Designing an antibody Fv against a Bacteroidota acyl-CoA thioesterase

How does an antibody hold a largely helical surface where glutamates sit beside isoleucines and a loop tryptophan? It must bury greasy side chains while offering partners to charged and polar groups. Every structure and binding effect here is a computer prediction, not a measurement.

The target thioesterase: MKSASDIFRHKSKIEIRFADIDAFNHVNNARYLTYFEQARIEYFNEIIGWNYDWSKQGIILARAEIDFIVPVNLNDEVYVHTRCSRLGKKSFDLEYKMTRKDANSEITVCSGKTVMVAFDYEMQKSIEIPDDWKKIIRSHEGMQD

The starting Fv: VH: EVKLHQSGAELVNPGASVKISCKAPGYNTTIYRAEWVKQRPGHGLEWIGEIKASDGETNYNEKFKDKATFTADTSSNTAYMQLSSLTSDDSAVYYCAKYYQFYWGQGTTVTVSS VL: DIELTQSPSSMYASLGERVTITCKASQDVYRFLNWFQQKPGKSPKTLIYHSEILSNGVPSRFSGSGSGQDYSLIISSLEFEDMGIYYCLQYFDYPRTFGGGTKLELK

Here is the predicted structure of the unmutated complex.
């Protein structure tokens, strides 16, 4: 039985590009952060929507953790599953599970976490997470108050 | 209220095709998934299908798979639906919407003349 | 396909009255359910998304609730501009499906 913490409700398809491949014929380790960023942008665009002035308030990356489990190749069909696993006062954690599609299943090839901080670009400082962001994220993720 | 912008009304002959566009307003409004909906006069809403603009993946309501074709142009942030082999049953208002919140377009009226 | 059954199909209500419209899904939709309002000659307008989140610009007298198969739209105190047809939609699985609609008219 899956726990609530293991459930992902957002999935992004990732295009592996030739430029992403290192000399060992696998995706360069630094490129995974770019895939996570793409997935995170899609997550916010879809779930939080368009009703915020992103030029004034947004998020910044404070910390990243990545586990490389199975090497990824150019022709792999891969996805990044994204969820919010922790909502704090000014920061929140996003978790990522990168999968490769194999026939009728998906296997985990990479996992990660980013600590994101709510930020006001005009004031150049961290802020409390907007209440409506928290409400939307809690609802989407099934988090308890 | 956030609104998507759709192309204008179409009056067409039976057997013709039309292509309806759907564009997000303004800055930072990327359409990753677009939904298409049909409404005949006096009827409810009927889902036609969805396109994921980022990879071109489509999902059609079985009823419309031979009627509608979706495309997207990510450089212009525009989704398209083409309706083919038009008959009087295709006369309706067609809406697009953004997946998740369903920010709606204003609708495009298609009238197929007798 | 996931079937949505809205109740009632139509109703009359008085100004200031509390109105409840329900949407029952044939299976769990995990709160992937939206509520729309449509006035004559206009496009649908999203009131509530993901079961309970009030869309921007929608008056606070509108609220949504529910999980699993059972969802409700509530208007706490009916106003004249609330007349129209209300639809639910599930977007948990393909095909996306709408409820049959609830016509709300002033008594």
């Amino acid at each position: 039985m899956k726990s609530a913490s293991d459930i992902f409700r957002h999935k992004s398809k990732i295009e592996i590009r030739f430029a992403d491949i290192d000399a060992f014929n696998h995706v360069n380790n630094a490129r995974y952060l770019t895939y996570f960023e793409q997935a995170r942008i899609e997550y916010f665009n879809e779930i939080i929507g368009w009703n915020y002035d992103w030029s004034k308030q947004g998020i910044i990356l404070a910390r990243a953790e990545i586990d490389f489990i199975v090497p990824v190749n150019l022709n792999d069909e891969v996805y990044v599953h994204t969820r919010c696993s922790r909502l704090g006062k000014k920061s929140f954690d996003l978790e990522y599970k990168m999968t490769r599609k194999d026939a009728n299943s998906e296997i985990t090839v990479c996992s990660g976490k980013t600590v994101m901080v709510a930020f006001d670009y005009e004031m150049q400082k961290s802020i409390e997470i907007p209440d409506d962001w928290k409400k939307i994220i809690r609802s989407h993720e099934g988090m308890q108050d | 209220e956030v609104k998507l912008h759709q192309s204008g009304a179409e009056l067409v002959n039976p057997g013709a095709s039309v292509k309806i566009s759907c564009k997000a307003p303004g800055y930072n409004t990327t359409i990753y998934r677009a939904e298409w909906v049909k409404q005949r006069p006096g009827h409810g809403l009927e889902w036609i299908g969805e396109i994921k603009a980022s990879d071109g993946e489509t999902n059609y309501n079985e009823k419309f798979k031979d009627k509608a074709t979706f495309t997207a142009d990510t450089s212009s942030n525009t989704a398209y639906m083409q309706l083919s082999s038009l008959t009087s049953d295709d006369s309706a208002v067609y809406y697009c919407a953004k997946y998740y919140q369903f920010y709606w377009g204003q609708g495009t009226t298609v009238t197929v003349s007798s | 396909d996931i079937e949505l059954t809205q109740s009632p199909s139509s109703m009359y209500a008085s100004l200031g009255e509390r109105v409840t419209i329900t949407c029952k899904a044939s299976q769990d939709v995990y709160r992937f359910l939206n509520w729309f309002q449509q006035k004559p000659g206009k496009s649908p307008k999203t009131l509530i998304y993901h079961s309970e989140i009030l869309s921007n610009g929608v008056p606070s007298r509108f609220s949504g609730s529910g999980s699993g198969q059972d969802y409700s739209l509530i208007i706490s105190s009916l106003e004249f501009e609330d007349m129209g047809i209300y639809y639910c939609l599930q977007y948990f699985d393909y095909p996306r499906t709408f409820g049959g609609g609830t016509k709300l008219e002033l008594k």

HC and LC mark the antibody's heavy and light chains, each numbered sequentially; residues without a prefix belong to the target. Each candidate adds one mutation to the reference, the best design so far.

At the start, HC V2, L4, A24, T29, I31, K98 and Y103 surround target W50. Heavy-chain loops meet the helix bearing E42 and E46, while the light chain covers the one bearing S139 and H140.

1. What happens with HC Y100->W, in CDR-H3? The candidate ranks lower. Tyrosine lies against E46, I47 and H140 and hydrogen-bonds to H140. Tryptophan instead rests on I136, S139 and H140, and the pose shifts. HC Y99 now bonds to H140 and HC E57 pairs with K11, but hydrogen bonds from HC T30 and HC K98 to N45 disappear. The larger ring probably fits poorly between the helices.

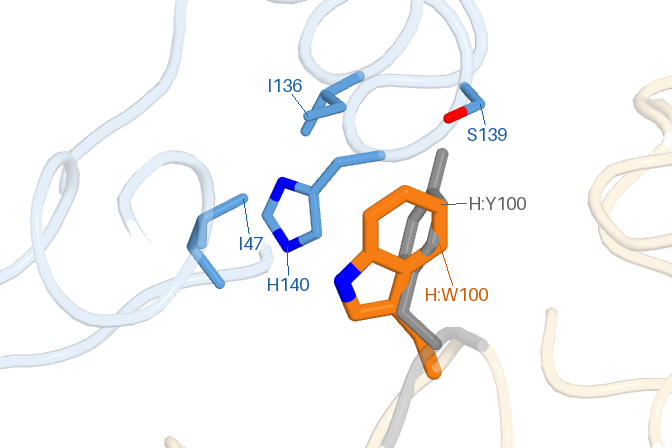
HC Y100->W near target I47, I136, S139 and H140, with the old binder laid onto the new pose; the old side chain is gray, the new one orange and the target blue. The close-ups each come from a single predicted structure, whose polar contacts are dashed; the text goes by what most predictions agree on, which may be fewer bonds.

2. How does HC Y100->R fare? Predicted affinity falls sharply. No reliable pose emerges, so there are no new contacts to read. Arginine might seem a partner for E46, but like tryptophan it lacks the phenol that combines packing with a bond to H140.

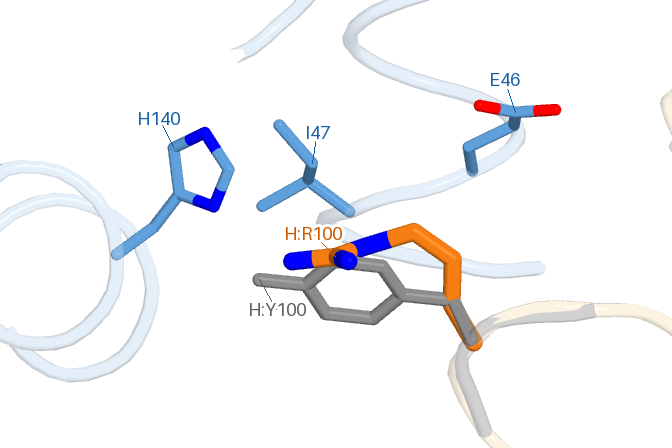
HC Y100->R overlaid on the earlier pose, with target E46, I47 and H140.

3. And LC E52->Q, in CDR-L2? The predicted effect is strongly negative. Glutamate hydrogen-bonds to S139, whereas the glutamine candidate cannot be placed with confidence. An amide is a weaker acceptor than a carboxylate, which may matter, though this contact hardly explains so large a loss.

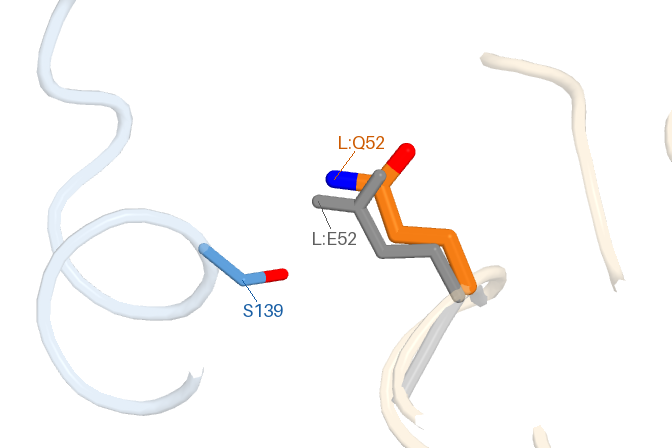
LC E52->Q overlaid on the earlier pose, with target S139.

4. What does HC Y99->N do in CDR-H3? It is computed to be highly unfavorable. Tyrosine packs against E46; with asparagine, the model finds no convincing pose. A short amide presumably cannot replace the ring's broad surface.

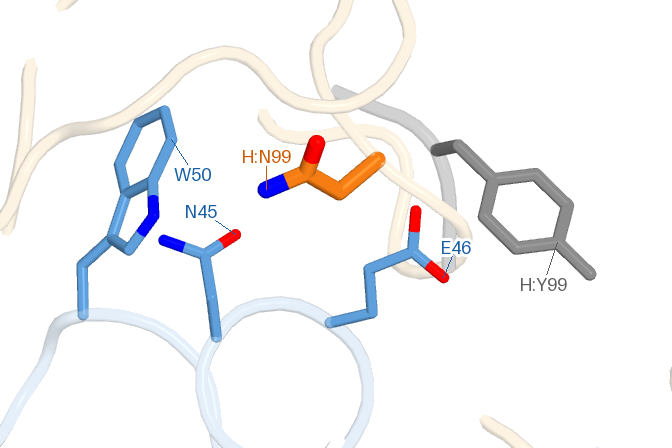
HC Y99->N overlaid on the earlier pose, with target N45, E46 and W50.

5. What comes of LC F32->Y, in CDR-L1? This candidate ranks higher and becomes the reference. Phenylalanine packs against R9 and H140, but tyrosine only grazes them, and LC Y49 loosens from I136. The contacts do not explain the gain, though a hydroxyl may suit these polar surroundings.

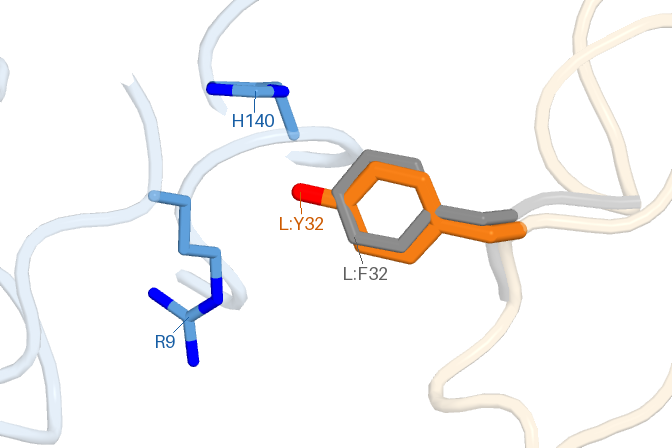
LC F32->Y beside target R9 and H140.

6. What about HC Y103->F, at the end of CDR-H3? Predicted affinity drops steeply. Both rings pack on W50, but phenylalanine loses the hydrogen bond to its backbone. Bonds from LC R31 and LC E52 to S139 also vanish, suggesting that the hydroxyl helps seat the whole Fv.

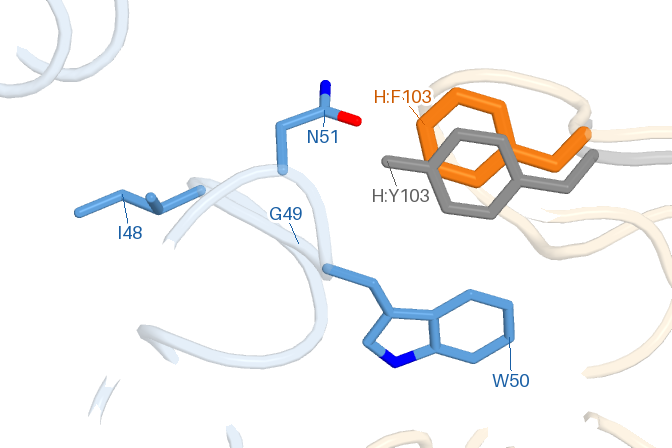
HC Y103->F with target I48, G49, W50 and N51.

7. Where does HC S54->R, in CDR-H2, take us? Predicted affinity rises, and the reference now carries this mutation alongside LC Y32. Serine scarcely reaches E42, whereas arginine forms a salt bridge with it. Length and positive charge are the likely reasons for the gain. Elsewhere, LC H50 gains packing on S139, and HC T30 loses a backbone hydrogen bond to W50.

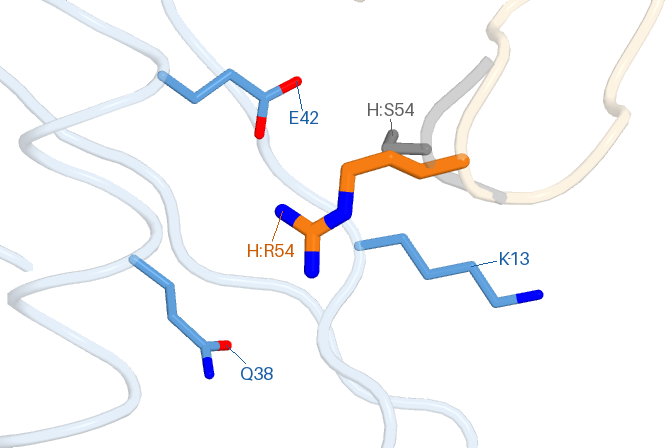
HC S54->R with target K13, Q38 and E42.

8. What should we expect from HC Y99->K? The candidate ranks far lower. Lysine could in principle pair with E46, where tyrosine packs, yet no dependable pose results. Together with the asparagine candidate, this suggests that the ring matters more here than polarity or charge.

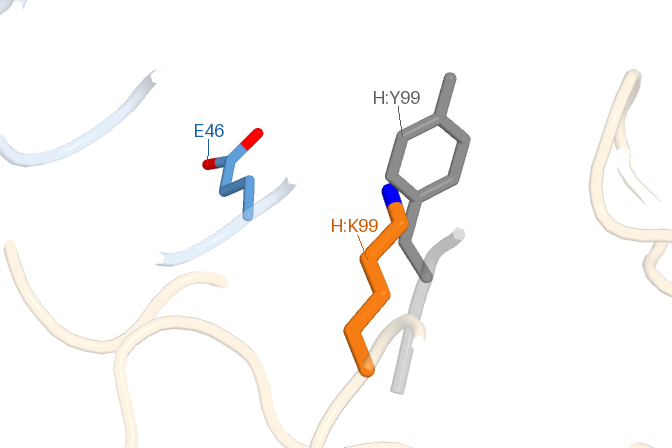
HC Y99->K beside target E46.

9. How does HC T30->I, in CDR-H1, compare? The predicted effect is neutral, and the reference keeps threonine. Either residue only brushes N45 and W50, so the greasier side chain probably finds little to bury.

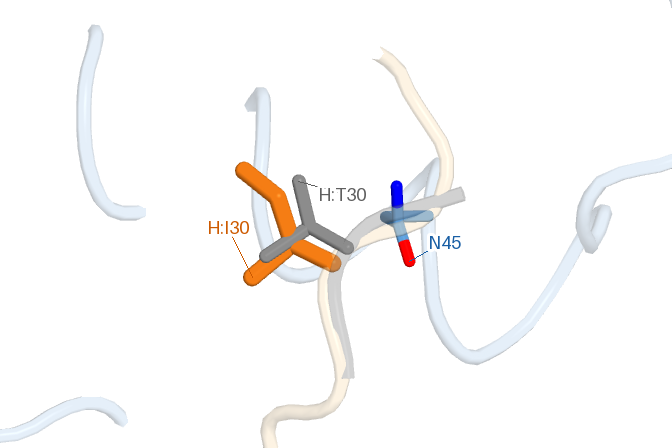
HC T30->I beside target N45.

10. What follows from HC Y32->M, in the same loop? The predicted effect is large and negative. Tyrosine spans E42, N45 and E46, while methionine keeps E42 and N45 but misses E46. A flat, rigid ring seems to cover this helix face better than a flexible chain.

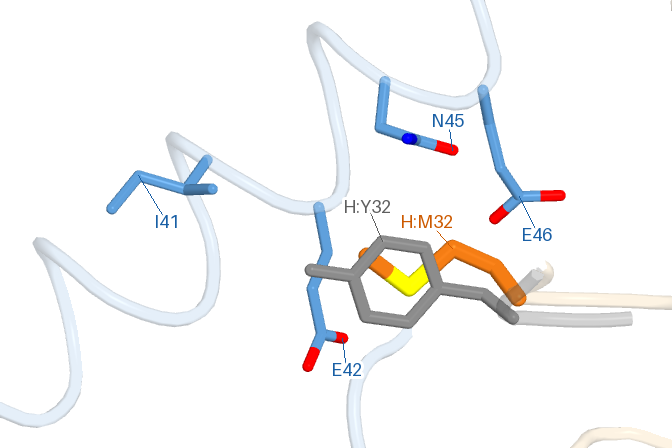
HC Y32->M with target I41, E42, N45 and E46.

11. And LC Y49->V, in the framework? It ranks much lower. Tyrosine has only light contact with I47 and I136; valine makes no lasting target contact, and LC R31 loses its bond to the S139 backbone. Perhaps the ring supports neighboring loops, since its direct contacts seem too slight to explain the result.

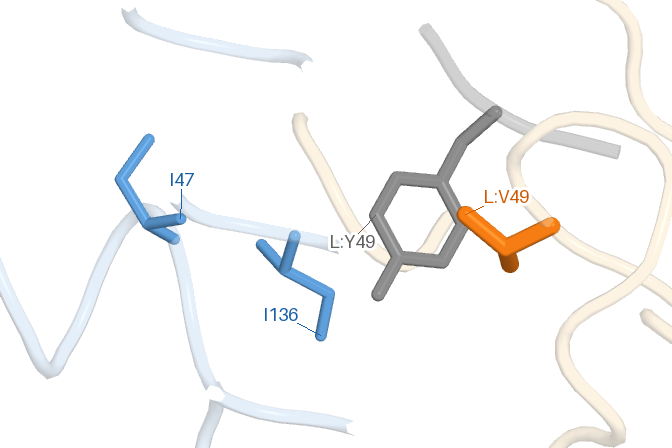
LC Y49->V with target I47 and I136.

12. What does LC H50->Y bring to CDR-L2? Predicted affinity falls a long way. Histidine hydrogen-bonds to S139 and nestles against S139 and H140, while tyrosine leaves the pose uncertain. The longer side chain may crowd the helix and misplace its polar group.

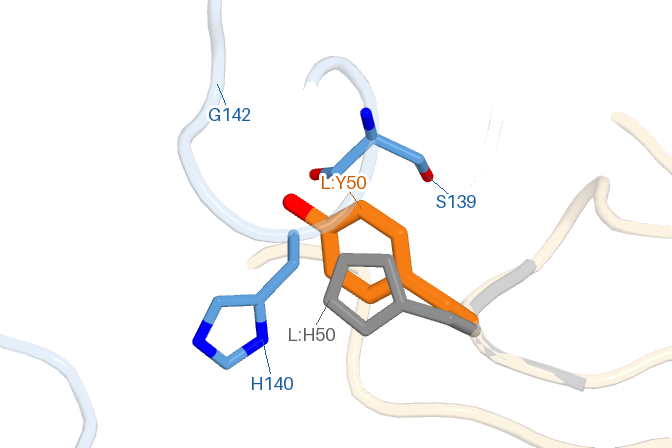
LC H50->Y overlaid on the earlier pose, with target S139, H140 and G142.

13. How about HC I31->V, in CDR-H1? It is computed to be unfavorable. Both residues pack on W50, and HC K98 even gains contact with N45. Valine is one carbon smaller, so it plausibly fills the space around the indole less completely.

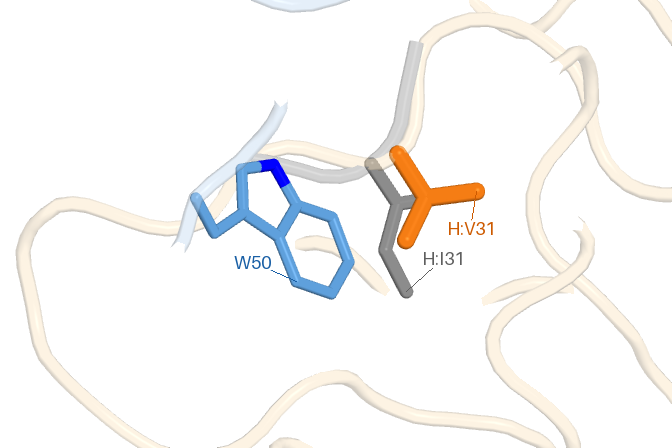
HC I31->V beside target W50.

14. What is the result of HC Q101->I, in CDR-H3? The candidate ranks far below the reference. Glutamine hydrogen-bonds to the backbone of E46 and I47; with isoleucine, no trustworthy pose is found. A hydrocarbon side chain cannot satisfy those backbone groups, which is the likely cost.

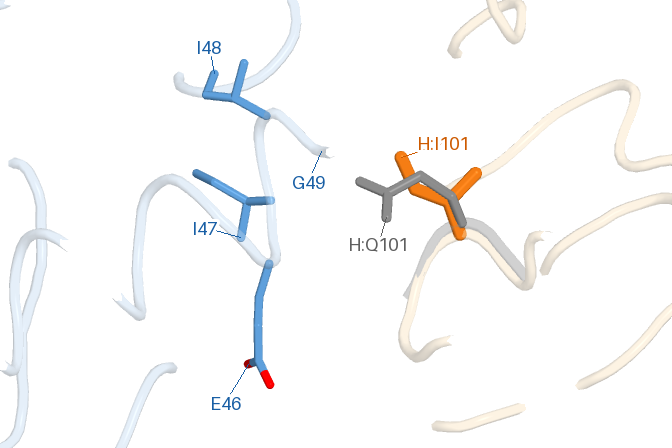
HC Q101->I overlaid on the earlier pose, with target E46, I47, I48 and G49.

The best design overall carries LC F32->Y and HC S54->R. It ranks far higher than the start, and its interface is predicted with confidence.

Its sequence: VH: EVKLHQSGAELVNPGASVKISCKAPGYNTTIYRAEWVKQRPGHGLEWIGEIKARDGETNYNEKFKDKATFTADTSSNTAYMQLSSLTSDDSAVYYCAKYYQFYWGQGTTVTVSS VL: DIELTQSPSSMYASLGERVTITCKASQDVYRYLNWFQQKPGKSPKTLIYHSEILSNGVPSRFSGSGSGQDYSLIISSLEFEDMGIYYCLQYFDYPRTFGGGTKLELK

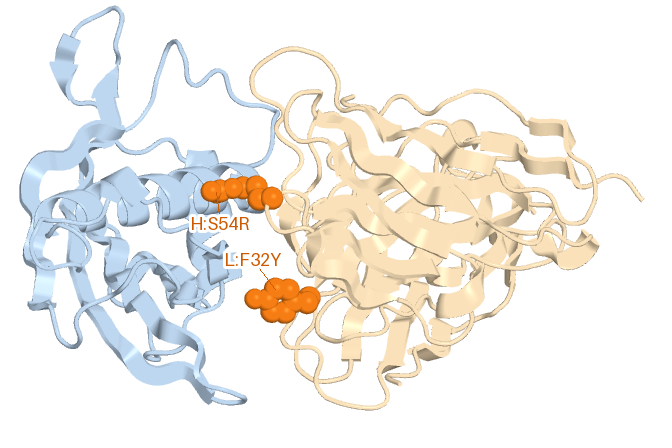
The final complex, with the target pale blue, the binder pale orange and the side chains that differ from the start as orange spheres.

So what does this target want? Around W50, the predictions favor a well-filled hydrophobic pocket, including HC I31, with HC Y103 bonding to the backbone. Along the acidic helix, they favor tyrosines at HC 32, 99 and 100, arginines at HC 54 and 33 paired with E42 and E46, and HC Q101 as a backbone partner. Near S139 and H140, they favor polar LC H50 and LC E52, with tyrosines at LC 32 and 49. HC 30 tolerates threonine or isoleucine.

The predictions argue against removing hydrogen-bonding groups, shrinking packed side chains, or enlarging HC Y100 or LC H50. Positive charge helps where it reaches a free glutamate from a lightly engaged position, but is disfavored in place of the central tyrosines.